The target is the bacterial flavo-diiron protein FprA1.

Target sequence: MDDKVLTINDSVKWVGILDPGLITFDVVMETKYGTTYNSYFIDADKKAIIETSKEPFKEVYLDKIKKVVGFEDIEYIILNHTEPDHSGNLTHLLDFATNATVVGSRSAINFLKNMVDKEFKYMIVSHGDKLSLGNKTLKFISAPFLHWPDTMFTYLEEDRMLFTCDVFGCHYCDERMFDDLVDDFDDAFEYYFRVILKPFSNYMLEAIDKIKDLDIHTICPGHGPILRSNWQKYVEWSKKMARRYGKKGRKT

Starting binder sequence: SIFLKRLIHQAERLIRAVERKGKNKKAARELKEQVKVVKAAFDSGDDDDDDYVELTKAVFAVLDQ

In silico complex, binder last:
């Protein structure tokens, strides 16, 4: 039974889902190490949830949220990307989180309005917008077409944490979750880029440029290990792959 | 191409979500038309990354209105 909640630091917990038995994602992609559907809780003056995992794991997911926060105390549910493996429990969470506002890019909110059969409070954010959680501040960074048009990153300023959803992630499942604790996942990381992100390599370069001056301690992706030890390796590796596959790289 | 096959799968999931909601029949119809375009590209053996990006834009533009 997956009942694991992990402390990332004093204010941030991983409340994601382990799916070690997954062998195929989206009918075409091998997942020889399974995957995770990462979700995070930010314990600030105003409580925030990032991502909502995949719907088949609804009961496990809601049980994890209940361990870290009262549902009615959740003020924000942030969706960096609205693919159903990240947005799949939004409606179920909103059934209990009756005070929550859904935060996303314009495209993310538009997609949710078409996919979700529930009225919900929402806030559309653009590149550079900030949201105060009282003692903490979120900054939003537009990262479109990584790999849907709706994608953004969320940067938690005080904790120097970047939440990147599908970017800098991979399909890899180890319950230890942290890059310094798990086994070597580099083949899963390269494969994930090659089969999901490769066509969007120029957008990857744009997104990396936008974060180049951020003071980052930890990268928290939507799939696979949390990068708290060596995130620089994976950002630089993504940059190298994007340069190789990008149109400018191909011209030279 | 695995990208086009994946886009077909994603678009078909979006169609089911829109139809389950039942309140945006125009979007469901337009998504079905875009799936036909993507399937034609897949059947023709289109492996061009730029074409895939443009097809992706067209599919999601239906829901971004």
């Amino acid at each position: 039974m997956d009942d694991k909640v992990l402390t990332i630091n004093d204010s941030v917990k991983w409340v994601g889902i382990l799916d070690p038995g997954l062998i195929t994602f989206d009918v075409v992609m091998e997942t020889k190490y399974g995957t995770t559907y990462n979700s995070y809780f930010i314990d600030a003056d105003k409580k925030a949830i990032i991502e909502t995992s995949k719907e088949p794991f609804k009961e496990v997911y809601l049980d994890k949220i209940k361990k870290v926060v009262g549902f009615e105390d959740i003020e924000y549910i942030i969706l960096n990307h609205t693919e159903p493996d990240h947005s799949g429990n939004l409606t179920h969470l909103l059934d209990f989180a009756t005070n929550a506002t859904v935060v996303g890019s314009r495209s993310a909110i538009n997609f949710l309005k078409n996919m979700v059969d529930k009225e919900f409070k929402y806030m559309i954010v653009s590149h550079g917008d900030k949201l105060s959680l009282g003692n903490k501040t979120l900054k939003f960074i537009s990262a479109p077409f990584l790999h849907w048009p709706d994608t953004m990153f969320t940067y938690l300023e005080e904790d120097r944490m970047l939440f990147t959803c599908d970017v800098f992630g991979c399909h890899y499942c180890d319950e230890r979750m942290f890059d310094d604790l798990v086994d070597d996942f580099d083949d899963a990381f390269e494969y994930y880029f090659r089969v999901i992100l490769k066509p969007f390599s120029n957008y990857m370069l744009e997104a990396i440029d936008k974060i180049k001056d951020l003071d980052i301690h930890t990268i928290c992706p939507g799939h696979g290990p949390i990068l708290r030890s060596n995130w620089q390796k994976y950002v630089e590796w993504s940059k190298k792959m994007a340069r190789r596959y990008g149109k400018k790289g191909r011209k030279t | 191409s695995i990208f086009l096959k994946r886009l077909i799968h994603q678009a078909e999931r979006l169609i089911r979500a829109v139809e389950r909601k039942g309140k945006n029949k125009k979007a469901a119809r337009e998504l079905k038309e875009q799936v036909k375009v993507v399937k034609a590209a897949f059947d023709s053996g289109d492996d061009d990354d730029d074409d895939y990006v443009e097809l992706t834009k067209a599919v999601f533009a239906v829901l971004d209105q």

None of these binders has been made or tested, and every structure and binding effect described here is a computed prediction.

## Round 1: F3→L

F3, in the binder's first helix, rests against the target's V195, I196 and P199. Would F3→L be expected to disrupt binding?

Prediction: Yes, binding is disrupted. Leucine reaches only I196, and the binder shifts, with its H9 leaving the target's D26 and V27. The smaller side chain probably cannot span this hydrophobic patch. The starting design remains the baseline, the best design so far.

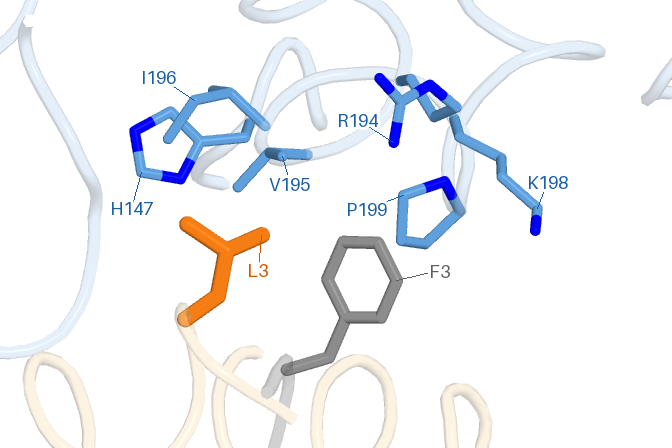
F3→L near the target's V195, I196 and P199, with the old side chain in gray, the new one in orange and target residues in blue. The close-ups each come from a single predicted structure, whose polar contacts are dashed; the text follows the consensus of the predictions, so the two can differ.

## Round 2: T56→F

T56, in the binder's third helix, touches only the target's F200. Is predicted binding lost with T56→F?

Prediction: No, it's gained. Phenylalanine keeps F200 and adds the target's F145, H147 and W148. Its ring seems to fill an aromatic pocket that threonine leaves mostly empty. This design becomes the baseline.

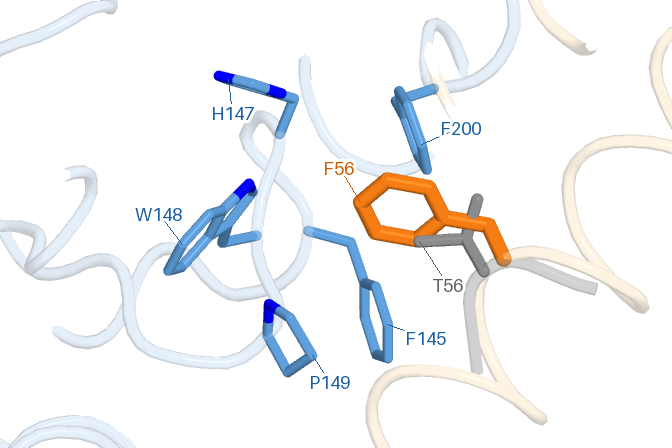
T56→F among the target's F145, H147, W148 and F200.

## Round 3: F56→W

The binder's F56 now lies among the target's F145, H147, W148 and F200. Would F56→W be a step backward in predicted binding?

Prediction: Yes, binding worsens sharply. Tryptophan touches W148 and P149 but gives up the other three partners, and the salt bridge from binder D49 to target K198 disappears. The double ring is probably too bulky to sit where phenylalanine does. F56 stays.

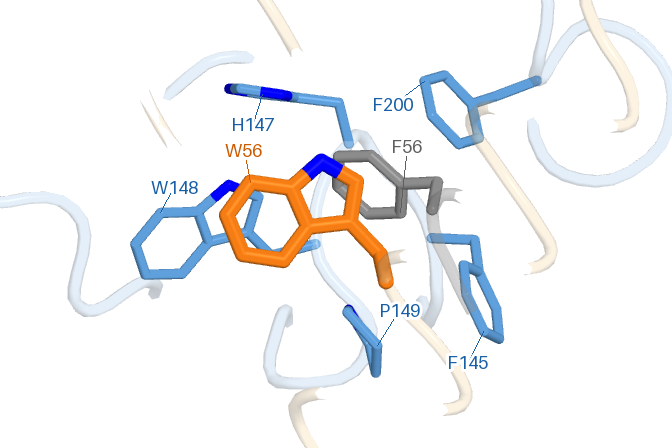
F56→W with the target's F145, H147, W148, P149 and F200.

## Round 4: D64→E

D64, in the binder's C-terminal tail, hydrogen-bonds to the target's S107 and N110 and leans against F111. How does predicted affinity change with D64→E?

Prediction: It falls steeply. The variant cannot be placed on the target with confidence, so there are no reliable new contacts to read. One possibility is that the site tolerates a negative charge only where the shorter aspartate holds it. The baseline is unchanged.

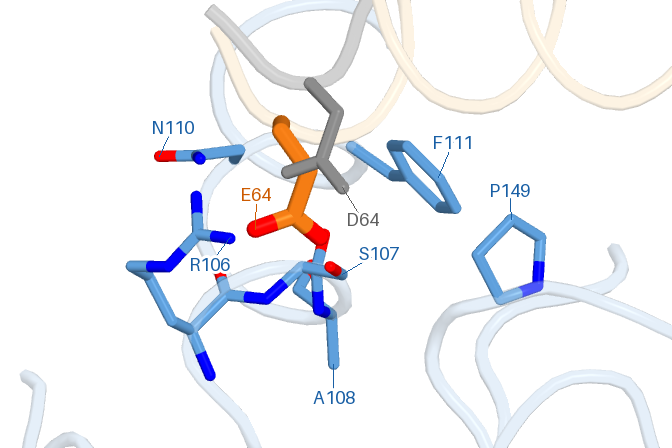
D64→E, with the variant laid onto the earlier design's pose, near the target's S107, N110 and F111.

## Round 5: D64→Q

The same binder aspartate, with its hydrogen bonds to the target's S107 and N110, now becomes a neutral amide. True or false: would D64→Q cost the binder some predicted binding?

Prediction: False; binding is retained. Glutamine keeps the S107 bond and the F111 contact, though not the N110 bond. It is as long as glutamate, so length alone does not explain the previous round, and a charge here appears dispensable. With no gain, the baseline keeps D64.

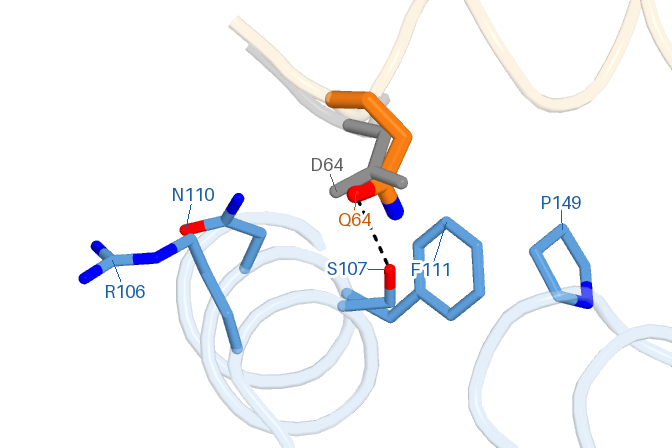
D64→Q beside the target's S107, N110 and F111.

## Round 6: F56→L

Leucine replaces the binder ring that contacts the target's F145, H147, W148 and F200. Is the F56→L variant predicted to bind worse?

Prediction: Yes, much worse. Leucine touches F145, W148, P149 and F200 but misses H147, and binder L63 and D64 lose their hydrogen bonds to target N114 and N110, respectively. Hydrophobicity alone seems insufficient in a pocket that suits a flat ring. F56 stays.

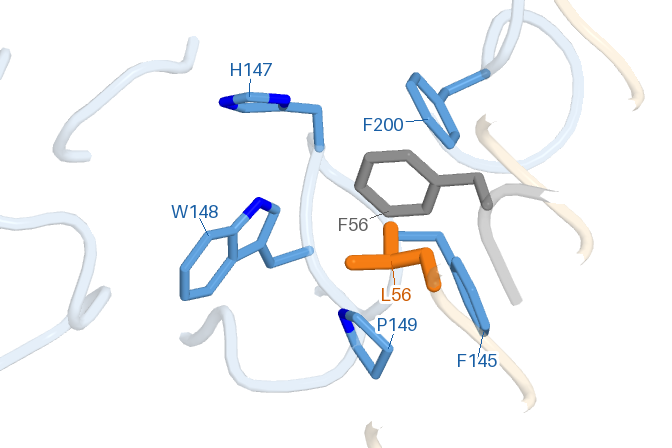
F56→L among the target's F145, H147, W148, P149 and F200.

## Round 7: L63→F

L63, at the end of the binder's third helix, lies against the target's F111 and N114, and its backbone hydrogen-bonds to N114. Would L63→F be expected to disrupt binding?

Prediction: No, binding looks undisturbed. Phenylalanine touches the same two residues, although the backbone bond goes and binder D64 parts from target S107. There appears to be room for a larger hydrophobic group but no net reward for it. The baseline keeps L63.

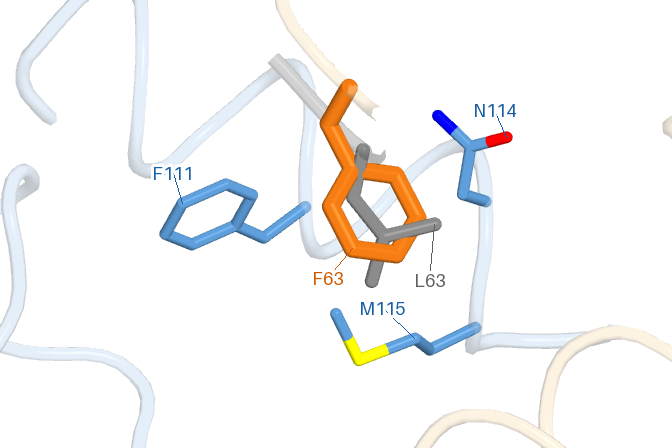
L63→F next to the target's F111, N114 and M115.

## Round 8: K21→D

K21, in the binder's first helix, hydrogen-bonds to the backbone of the target's K113 and V116 and lies against V116 and D117. Is predicted binding lost with K21→D?

Prediction: Yes, binding declines greatly. Aspartate makes no lasting target contact, and the binder shifts, loosening even its distant F3 and K5. A short acid cannot donate hydrogen bonds to backbone carbonyls as lysine does, and the target's D117 may repel it. K21 stays.

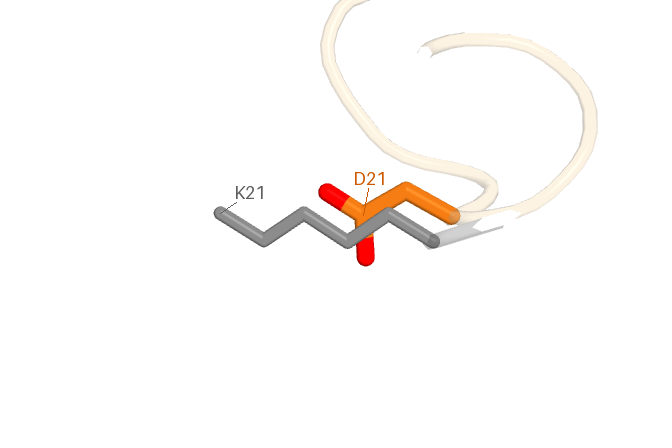
K21→D, with the old binder laid onto the new pose and no target residue close enough to be drawn.

## Round 9: F56→Y

This mutation adds a hydroxyl to the binder ring nestled among the target's F145, H147, W148 and F200. Would F56→Y be a step backward in predicted binding?

Prediction: No, more like standing still. Tyrosine loses F145 but keeps the other three and hydrogen-bonds to H147 and W148. The new bonds may just offset the lost contact and the cost of burying a polar group. Both favored residues here have a single six-membered ring and reach H147, unlike threonine, leucine and tryptophan. The baseline keeps F56.

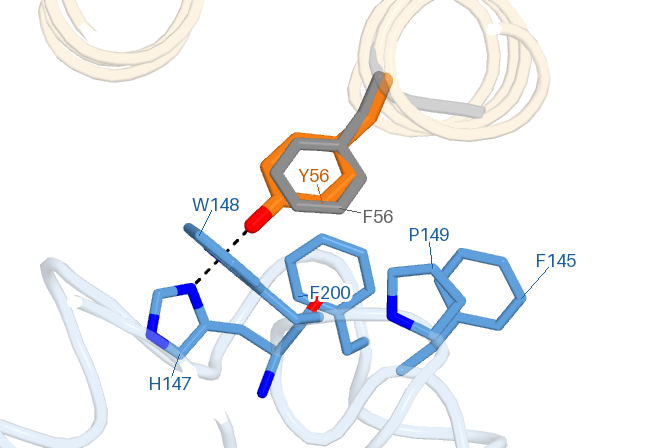
F56→Y with the target's F145, H147, W148 and F200.

## Round 10: D50→A

D50, in the binder's third helix, only grazes the target's G249. What happens to predicted affinity with D50→A?

Prediction: It drops sharply. Alanine has no persistent target contact, and elsewhere binder F3 leaves target I196 while binder L14 leaves target M115. The contacts at position 50 do not explain so large a loss. Longer-range attraction to the target's basic C-terminal tail is one guess. D50 stays.

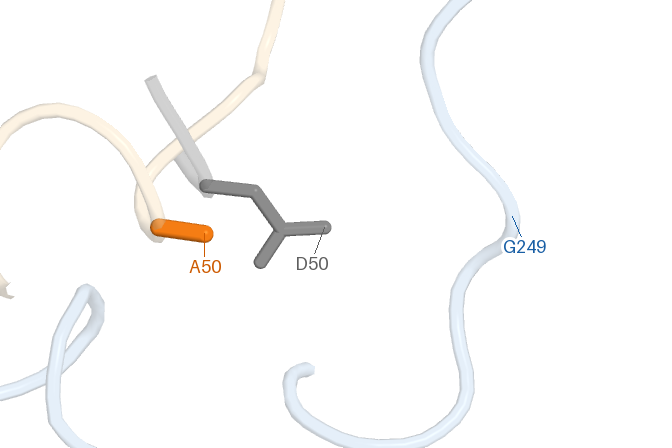
D50→A near the target's G249.

## Round 11: R6→Q

R6, in the binder's first helix, forms salt bridges with the target's D26 and E83 and lies along V28 and M29. True or false: would R6→Q cost the binder some predicted binding?

Prediction: True, much of it is lost. No trustworthy bound arrangement emerges for this variant. Glutamine is shorter and uncharged, so it probably cannot replace arginine's hold on the two acids. The baseline keeps R6.

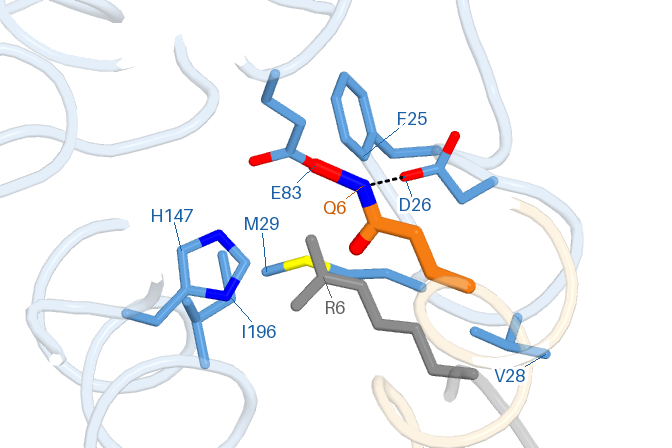
R6→Q with the target's D26, V28, M29 and E83.

## Round 12: F60→Y

F60, in the binder's third helix, sits against the target's F111, W148 and P149. Is the F60→Y variant predicted to bind worse?

Prediction: Yes, far worse. Tyrosine trades W148 for S107, and the binder's H9, L14 and K21 each lose a target contact. The hydroxyl tolerated at position 56 makes no hydrogen bond to the target here, and it may push the ring out of its hydrophobic seat. F60 stays.

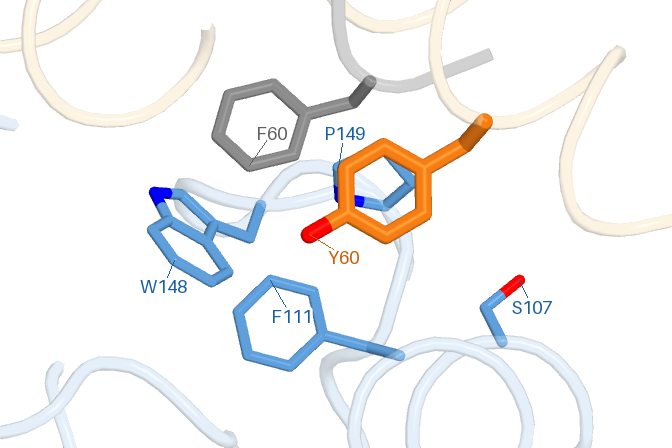
F60→Y among the target's S107, F111, W148 and P149.

## Round 13: R13→Y

R13, in the binder's first helix, forms a salt bridge with the target's D26 in the starting design, but in the baseline it only brushes D26 and E83. Would R13→Y be expected to disrupt binding?

Prediction: No, it enhances binding. Tyrosine settles against the target's P84, although binder L63 loses its backbone bond to target N114. An aromatic ring against proline probably offers more than a flexible, loosely engaged charge. This design becomes the baseline.

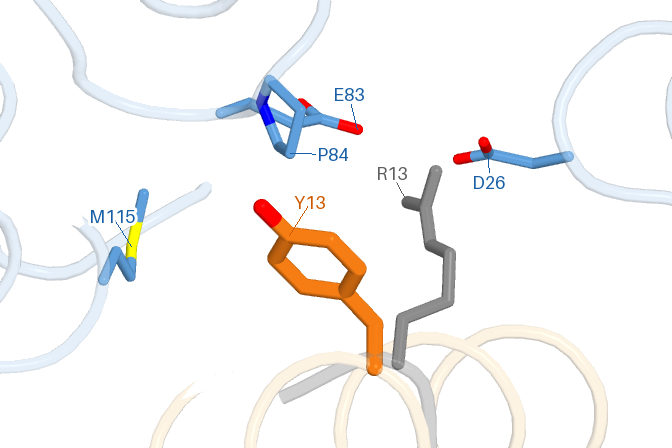
R13→Y near the target's D26, E83 and P84.

## Round 14: D50→E

In this baseline, the binder's D50 has no lasting contact with the target. Is predicted binding lost with D50→E?

Prediction: No, it's preserved. Glutamate just skims the target's G249 and K251. Since either acid serves and alanine does not, the negative charge may be what matters, though no salt bridge confirms it. The baseline keeps D50.

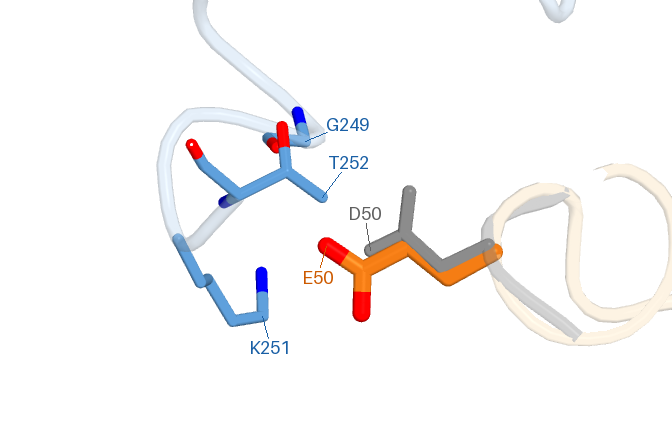
D50→E near the target's G249, K251 and T252.

## Round 15: F3→Q

The binder's F3 still covers the target's V195, I196 and P199. Would F3→Q be a step backward in predicted binding?

Prediction: Yes, a long step back. Glutamine touches V195 and P199 but misses I196, and binder R6 slips off target M29. Like leucine, it covers only part of the patch, and its polar amide probably suits this greasy surface poorly. F3 stays.

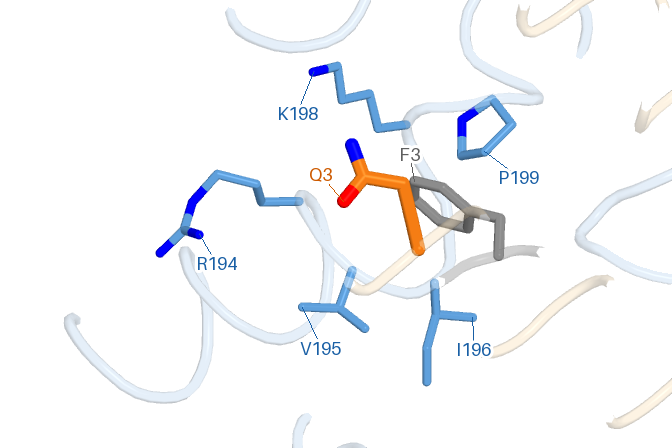
F3→Q beside the target's V195, I196 and P199.

## Round 16: D43→E

D43, in the binder's second helix, does not engage the target. How does predicted affinity respond to D43→E?

Prediction: It holds steady. Glutamate also stays clear of the target, and keeping the same charge outside the interface likely changes little. The baseline is unchanged.

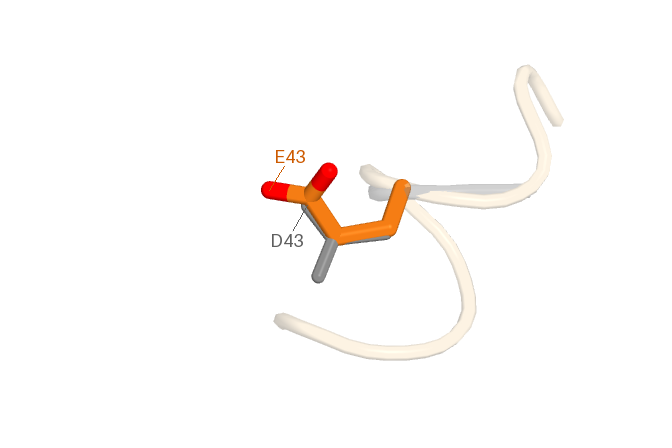
D43→E, with no target residue close enough to be drawn.

## Round 17: K5→Y

K5, in the binder's first helix, touches the target's V28. True or false: would K5→Y cost the binder some predicted binding?

Prediction: False; binding stays about level. Tyrosine keeps V28 and adds the target's V27. The site may be too exposed for the extra contact to pay off. The baseline keeps K5.

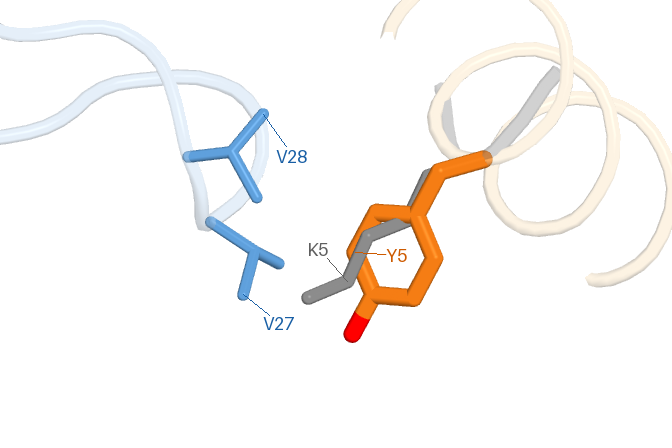
K5→Y next to the target's V27 and V28.

## Round 18: A41→Y

A41, in the binder's second helix, has no regular partner on the target. Is the A41→Y variant predicted to bind worse?

Prediction: No, about equally. Tyrosine finds no partner either, which probably explains the result. Binder R6 and Q10 gain polar contacts with target E83, but without a net benefit. The baseline keeps A41.

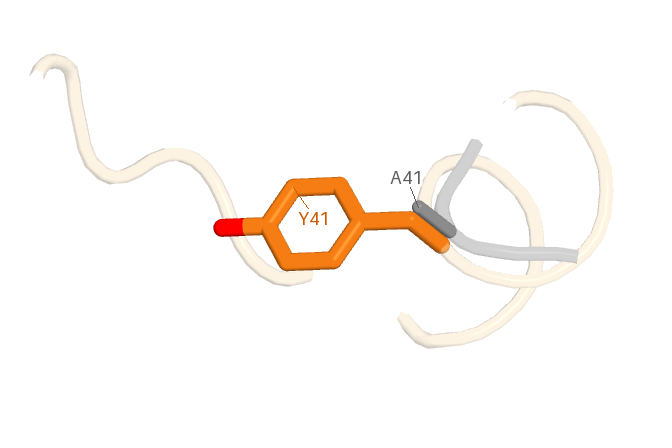
A41→Y, with no target residue near enough to be drawn.

## What the predictions favor

The best design overall carries T56→F and R13→Y. It is predicted to bind better than the starting design, with a confidently modelled interface.

Final binder sequence: SIFLKRLIHQAEYLIRAVERKGKNKKAARELKEQVKVVKAAFDSGDDDDDDYVELFKAVFAVLDQ

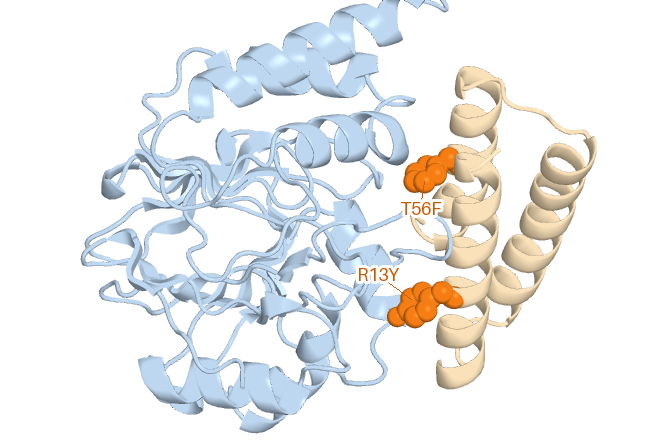
The final complex, with the target in pale blue, the binder in pale orange and the side chains of T56→F and R13→Y as orange spheres.

The predictions favor aromatic rings matched to their sites. Binder position 56 wants phenylalanine or tyrosine beside the target's H147, W148 and F200. Binder F60 suits the target's F111, W148 and P149, binder F3 spans the target's V195, I196 and P199, and binder Y13 covers the target's P84.

They also favor long, positive side chains at two binder positions: R6 by the target's acidic D26, and K21 by the backbone of the target's K113 and V116. Binder position 50 appears to need an acid, for reasons that remain uncertain, and position 64 accepts aspartate or glutamine next to the target's S107. The mutations tried at binder positions 5, 41, 43 and 63 make little predicted difference.

The changes to avoid in the binder, according to these predictions, are leucine or glutamine at 3, glutamine at 6, aspartate at 21, alanine at 50, leucine or tryptophan at 56, tyrosine at 60 and glutamate at 64.